Engineer: The target is a type II toxin-antitoxin system RelE/ParE family toxin from Pseudomonadota.

Target sequence: MPSSIESALFRKLEILDAAQAESDLRIPPGNRFEHLEGNLKGWCSIRVNKQYRLIFQWVDGVALNTYLDPHRY

Starting nanobody, numbered sequentially along the chain: QLQLVESGGGLVQAGGSLRLSCTASGSAYRIGWFRQGPGKEREFVAVINIAKGKTYYVDSVKGRFTISRDNAKNTLYLQMNSLKSEDTAVYYCAAVISASSDEIYWGKGTRVTVSS

Analyst: Every structure and outcome here is a computed prediction, unconfirmed by experiment.

Engineer: What happens with tryptophan in place of the binder's Lys52 and tyrosine in place of its Val96?

Analyst: That candidate comes out far behind the starting design in the prediction. Lys52 originally hydrogen-bonds to the backbone of target Asp17, and Val96 rests against target Phe10. The candidate has no reliable placement on the target. The larger rings may crowd the interface, but neither can be singled out.

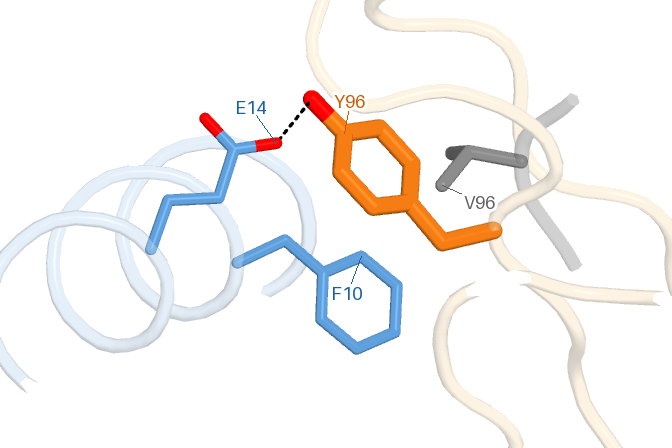
Tyrosine in place of Val96 near target Phe10 and Glu14, with the old side chain gray, the new one orange and target residues blue. Each close-up shows one of several predicted models, with close polar atoms joined by dashes; the text goes by what most predictions agree on, which may be fewer bonds.

Engineer: And glutamate in place of Ala51?

Analyst: It comes out about level with the start, so it is not kept. Neither side chain makes a lasting contact with the target, which may be why the added charge matters little.

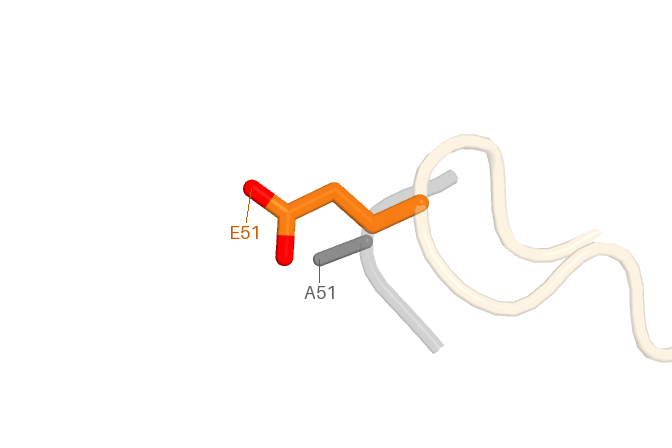
Glutamate in place of Ala51, with no target residue near enough to show.

Engineer: What about tryptophan in place of Tyr56, with glycine in place of Ala99?

Analyst: The pair is predicted to impair binding severely. Tyr56 lies against target Leu13, Leu16, Asp17 and Thr66 and hydrogen-bonds to that aspartate, while Ala99 touches target Glu14. The new contacts are uncertain. Losing the tyrosine hydroxyl could matter, as could loosening the binder's loop with glycine.

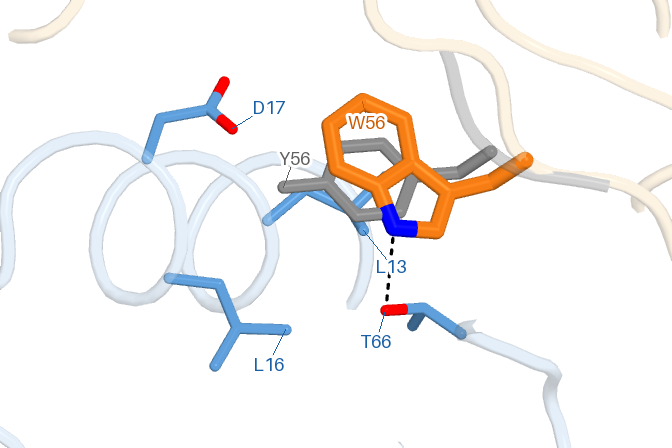
Tryptophan in place of Tyr56, beside target Leu13, Leu16, Asp17 and Thr66.

Engineer: How does asparagine in place of Arg30 fare?

Analyst: It falls far behind the start in the prediction. Arg30 packs against Phe10 and Leu13 on the target's helix and forms salt bridges with its Glu14 and Asp17. With asparagine, no dependable complex emerges. A short, neutral side chain probably cannot span that mixed hydrophobic and acidic patch.

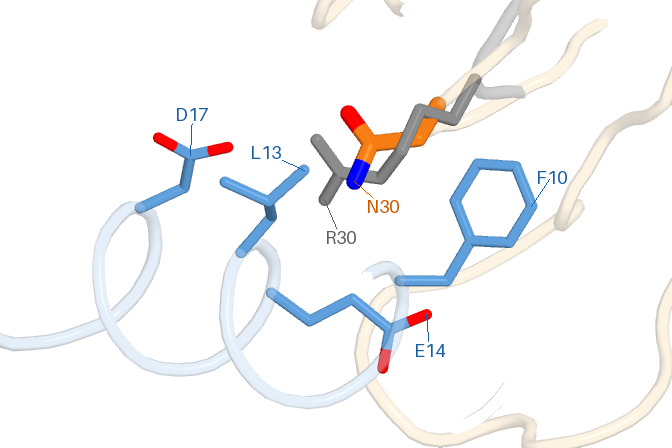
Asparagine in place of Arg30, facing target Phe10, Leu13, Glu14 and Asp17.

Engineer: And tyrosine in place of both Arg30 and Ser100?

Analyst: This is predicted to improve binding and becomes the best design so far. Tyr30 gives up the salt bridges but covers target Phe10, Leu13 and Glu14, hydrogen-bonding to Asp17 and to the backbone of Leu13 and Glu14. Position 100, previously without a steady partner, bonds through its own backbone to target Glu14.

Elsewhere, binder Lys54 trades packing on target Asp17 for a salt bridge, and binder Lys52 settles against that aspartate. Binder Asp59 gains a backbone hydrogen bond with target Leu68, while binder Tyr56 loses target Leu16. Tyr30 seems well suited to the patch, though the two substitutions share the credit.

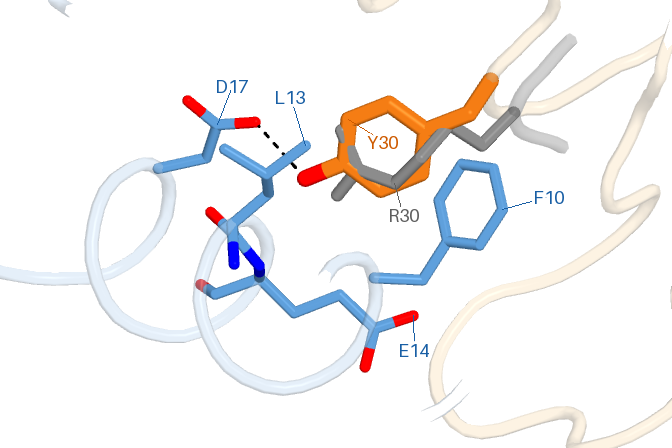
Tyrosine in place of Arg30, facing target Phe10, Leu13, Glu14 and Asp17.

Engineer: From there, what about arginine in place of Tyr100 and glutamine in place of Ile104?

Analyst: The candidate comes out behind in the prediction. Position 100 loses its bond to target Glu14, although binder Ala99 gains contact there. Gln104 hydrogen-bonds to target Ser7 but gives up isoleucine's packing against target Glu6 and Phe10, perhaps a poor trade.

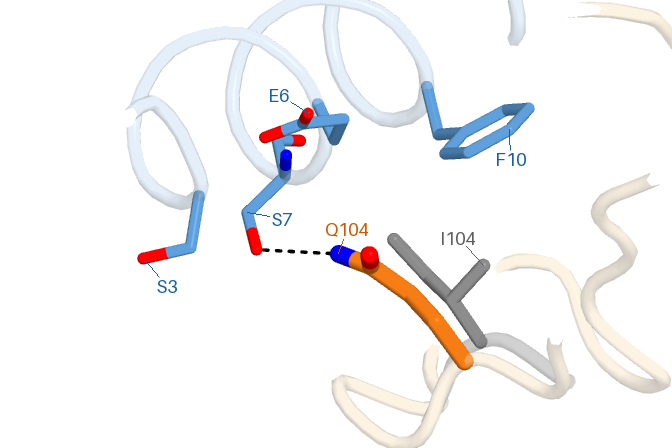
Glutamine in place of Ile104, near target Ser3, Glu6, Ser7 and Phe10.

Engineer: What does phenylalanine in place of Tyr30 do, alongside tyrosine in place of Thr55?

Analyst: Together they are predicted to impair binding. Phe30 keeps the ring's packing but none of the hydrogen bonds, and Tyr55 loses threonine's faint contact with target Thr66. Target Asp17 also loses its packing with binder Lys52 and its salt bridge with binder Lys54. This suggests the Tyr30 hydroxyl matters, without isolating it.

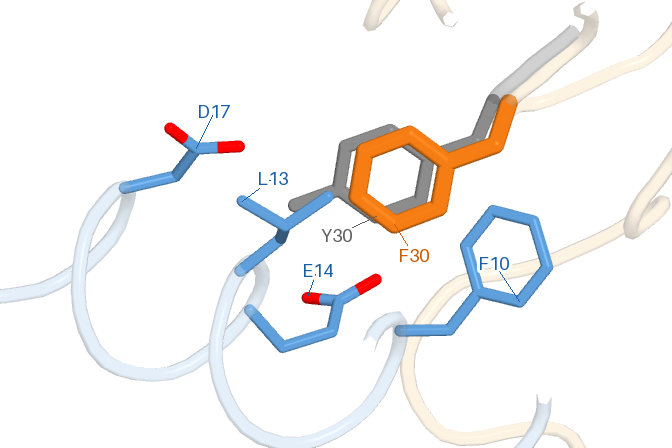
Phenylalanine in place of Tyr30, with target Phe10, Leu13, Glu14 and Asp17.

Engineer: And threonine in place of Lys54, with methionine in place of Tyr56?

Analyst: The prediction puts this far behind the best design so far. Lysine's salt bridge to target Asp17 and its bond to the backbone of target Ala63 disappear, and threonine only grazes the aspartate. Met56 packs against the target's Leu13, Leu54 and Thr66 but loses tyrosine's hold on Asp17. Weakening two contacts to one carboxylate plausibly explains the drop.

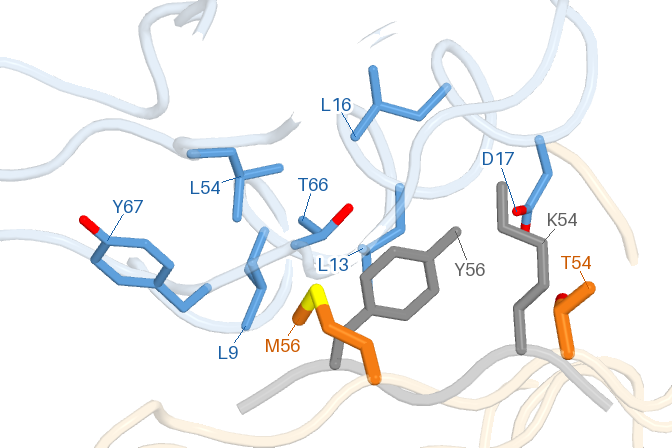
Methionine in place of Tyr56 and threonine in place of Lys54, near target residues including Leu13, Asp17 and Thr66.

Engineer: What about threonine in place of Ile50 and serine in place of Lys54?

Analyst: This candidate comes out ahead in the prediction, and both substitutions carry forward. Position 50 has no steady target contact either way. Ser54 replaces lysine's salt bridge and backbone contact with a hydrogen bond to target Asp17. A compact donor may fit well here, but the contacts alone don't explain the gain.

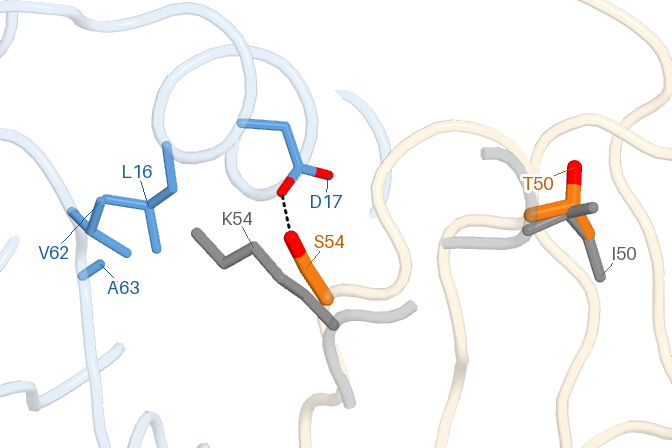
Serine in place of Lys54 and threonine in place of Ile50, with target Leu16, Asp17, Val62 and Ala63.

Engineer: How about valine in place of Tyr30 and leucine in place of Ile104?

Analyst: They are predicted to impair binding greatly, leaving the binder's position uncertain. Valine lacks the reach and hydroxyl that tyrosine uses on the target's helix. Leucine may also fit target Glu6 and Phe10 differently from isoleucine.

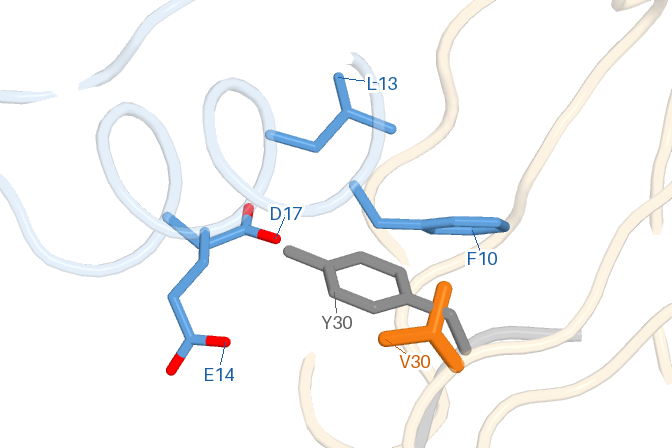
Valine in place of Tyr30, overlaid on the earlier design's pose, with target Phe10, Leu13, Glu14 and Asp17.

Engineer: And serine in place of Asn49, with arginine in place of Ser54?

Analyst: That pair lands far behind in the prediction, with no trustworthy arrangement of the complex. Both original residues hydrogen-bond to target Asp17, and Asn49 also packs against it. Serine may be too short at 49, or arginine too bulky at 54 despite its complementary charge.

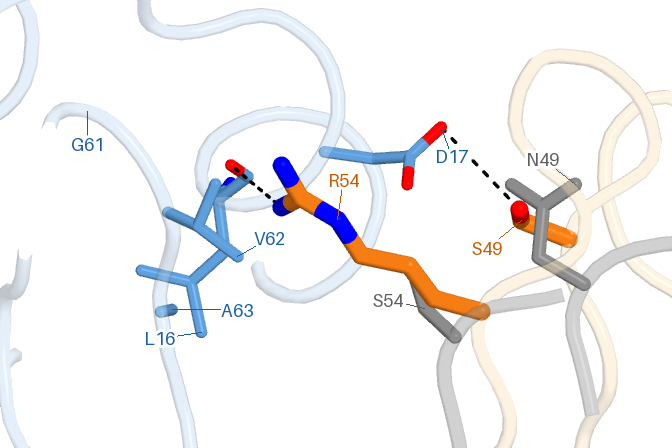
Arginine in place of Ser54 and serine in place of Asn49, near target residues including Leu16, Asp17 and Ala63.

Engineer: What follows from leucine in place of Tyr30 and isoleucine in place of Val96?

Analyst: The combination is predicted to impair binding sharply. Both original residues touch target Phe10, and their replacements cannot be placed reliably. Leucine's side chain cannot make tyrosine's hydrogen bonds, so hydrophobicity alone may be insufficient, though isoleucine's extra carbon could also contribute.

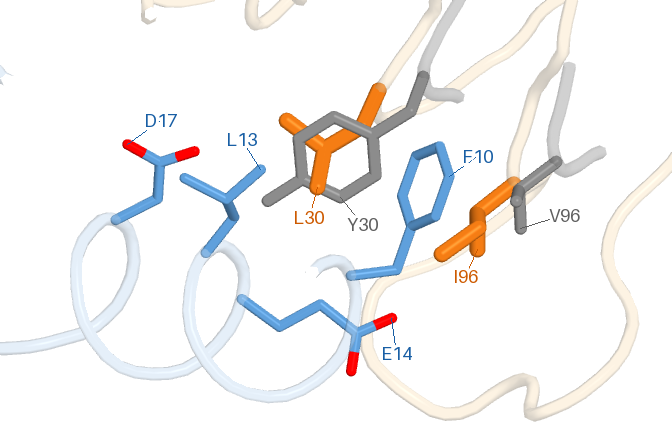
Leucine in place of Tyr30 and isoleucine in place of Val96, with target Phe10, Leu13, Glu14 and Asp17.

Engineer: And histidine in place of Tyr29?

Analyst: Predicted binding is essentially unchanged, so Tyr29 stays. Histidine hydrogen-bonds to target Glu14 where tyrosine packs against it. That glutamate also gains a hydrogen bond from binder Tyr30 and contact with binder Ala99, so added contacts need not bring an advantage.

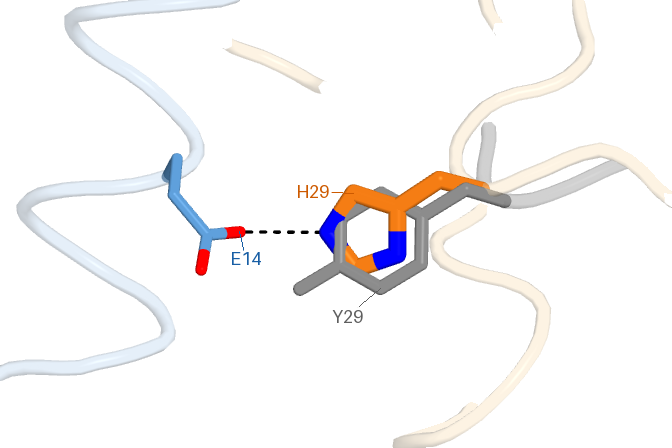
Histidine in place of Tyr29, beside target Glu14.

Engineer: What about tryptophan in place of Val96?

Analyst: It comes out far behind in the prediction. Valine touches only target Phe10, whereas tryptophan also reaches target Arg11 and Glu14. The wider contact doesn't itself explain the loss, but the large ring may disturb how neighboring side chains sit on the helix.

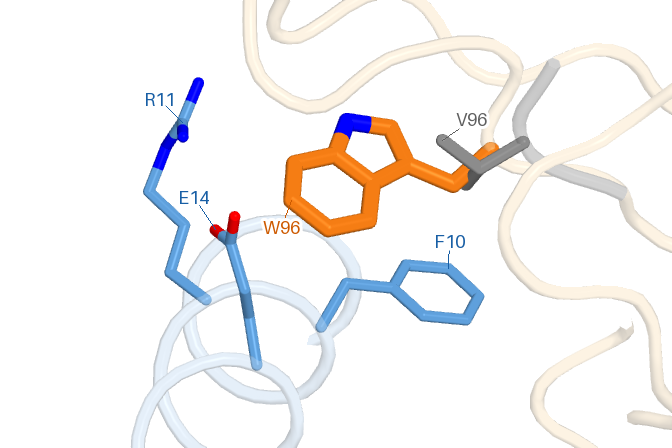
Tryptophan in place of Val96, with target Phe10, Arg11 and Glu14.

Engineer: How do threonine in place of Ser54 and proline in place of Ala99 fare?

Analyst: They are predicted to impair binding. Thr54 keeps the hydrogen bond to target Asp17, and Pro99 packs against target Glu14, which alanine only brushes. These contacts offer no clear cause, though proline's rigid backbone or threonine's branching might introduce strain.

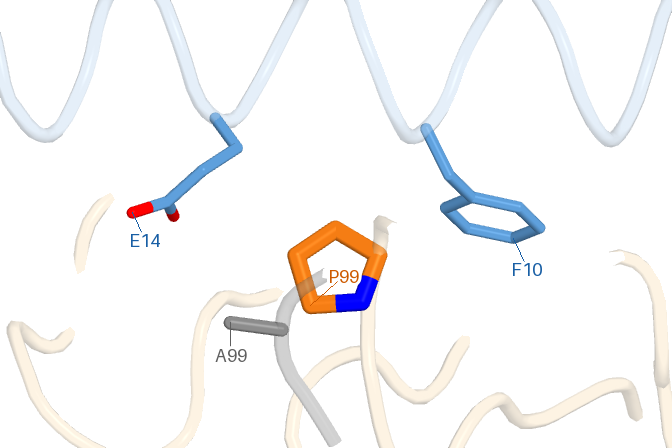
Proline in place of Ala99 near target Phe10 and Glu14, with the old binder overlaid on the new pose.

Engineer: And lysine in place of Ala99?

Analyst: Lysine is predicted to improve binding and joins the best design so far. It turns a glancing touch on target Glu14 into packing. Binder Tyr30 gains a hydrogen bond to that glutamate, while binder Lys52 stops packing against target Asp17. A long, positive side chain plausibly suits this acidic spot, although no salt bridge appears.

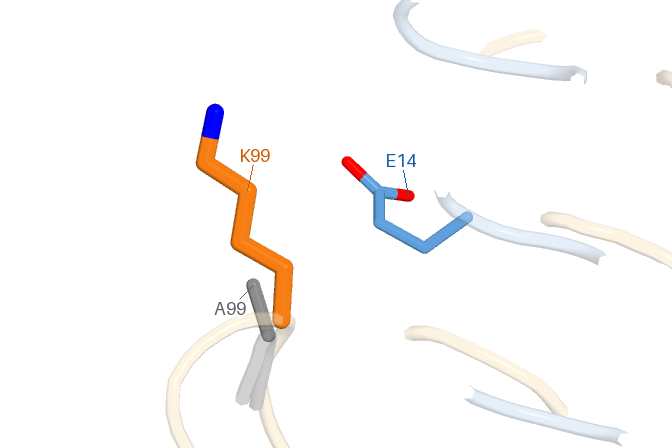
Lysine in place of Ala99, beside target Glu14.

Engineer: What about lysine in place of Tyr29 and tyrosine in place of Val47?

Analyst: In the prediction they fall far behind, with no settled binding arrangement. Tyr29 packs against and hydrogen-bonds to target Glu14 in the best design so far, while Val47 just skims target Phe10 and Leu13. Removing one ring may cost contact, and adding the other may cause crowding.

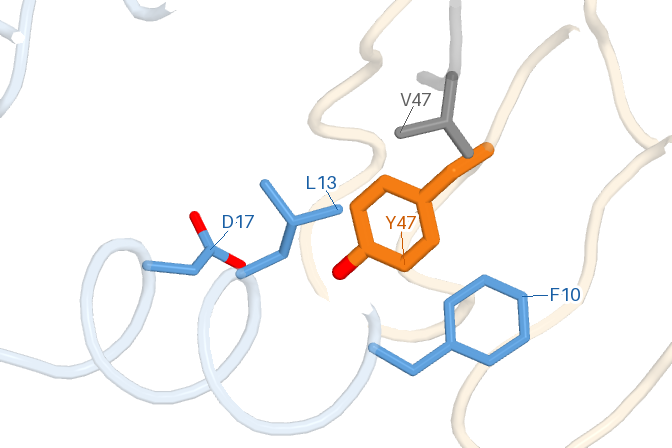
Tyrosine in place of Val47, near target Phe10, Leu13 and Asp17.

Engineer: And leucine in place of Asn49, with histidine in place of Lys99?

Analyst: This is predicted to impair binding heavily, and the new contacts are unresolved. Leucine cannot reproduce asparagine's hydrogen bond to target Asp17 and may put a nonpolar group beside that charge. Histidine, shorter and mostly neutral, may meet target Glu14 less well than lysine.

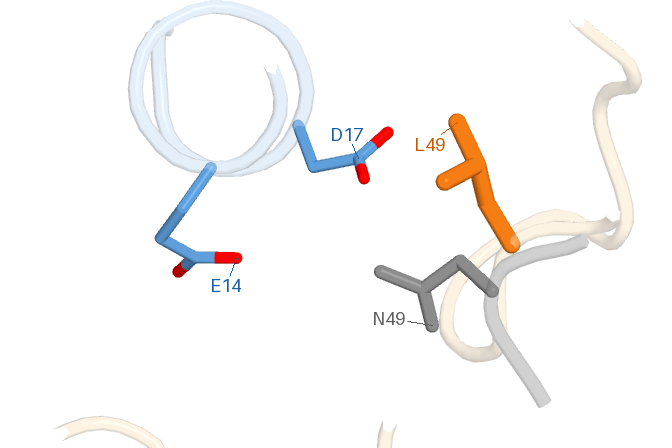
Leucine in place of Asn49, overlaid on the earlier design's pose, with target Glu14 and Asp17.

Engineer: What happens with glycine in place of Tyr30 and arginine in place of Lys99?

Analyst: The candidate comes out far behind in the prediction and cannot be positioned with confidence. Glycine removes the ring and hydroxyl that engage target Phe10, Leu13, Glu14 and Asp17. Arginine retains the charge that lysine holds beside target Glu14, so glycine seems the likelier cause, though the effects are not separated.

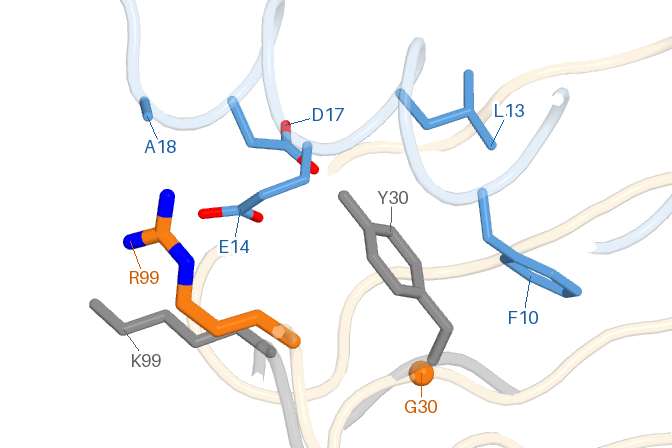
Glycine in place of Tyr30 and arginine in place of Lys99, overlaid on the earlier design's pose, with target Phe10, Leu13, Glu14, Asp17 and Ala18.

Engineer: Which design is best overall?

Analyst: The one carrying Tyr30, Thr50, Ser54, Lys99 and Tyr100. It comes out far ahead of the start in the prediction, with a confidently modelled interface.

Final sequence: QLQLVESGGGLVQAGGSLRLSCTASGSAYYIGWFRQGPGKEREFVAVINTAKGSTYYVDSVKGRFTISRDNAKNTLYLQMNSLKSEDTAVYYCAAVISKYSDEIYWGKGTRVTVSS

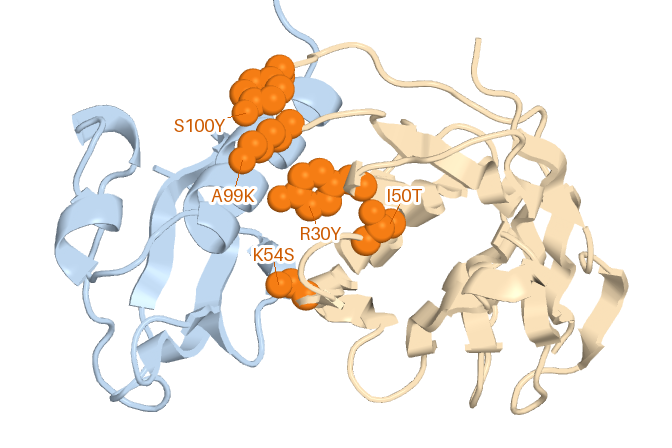
The final complex, with the target pale blue, the binder pale orange and side chains that differ from the start as orange spheres.

Engineer: What does this target want from a binder?

Analyst: The predictions favor covering the hydrophobic part of its helix while supplying hydrogen bonds to the acidic residues alongside. Tyrosine at binder position 30 does both. Target Asp17 is also surrounded by donors from binder Asn49, Ser54 and Tyr56, and target Glu14 is met by binder Tyr29 and Lys99. Only that lysine's benefit is shown in isolation.

Around target Phe10, the favored design keeps hydrophobic Phe34, Val96 and Ile104, with a small side chain at 96. It also pairs binder Arg42 with target Glu6, and the backbones of binder Tyr57 and Asp59 with target Leu68, though no candidate varies those positions.

The predictions argue against large rings at 96 and short or purely nonpolar residues at 30. Less directly, since the evidence comes from paired substitutions, they discourage a polar residue at 104 and removing the binder's hydrogen bonds to target Asp17.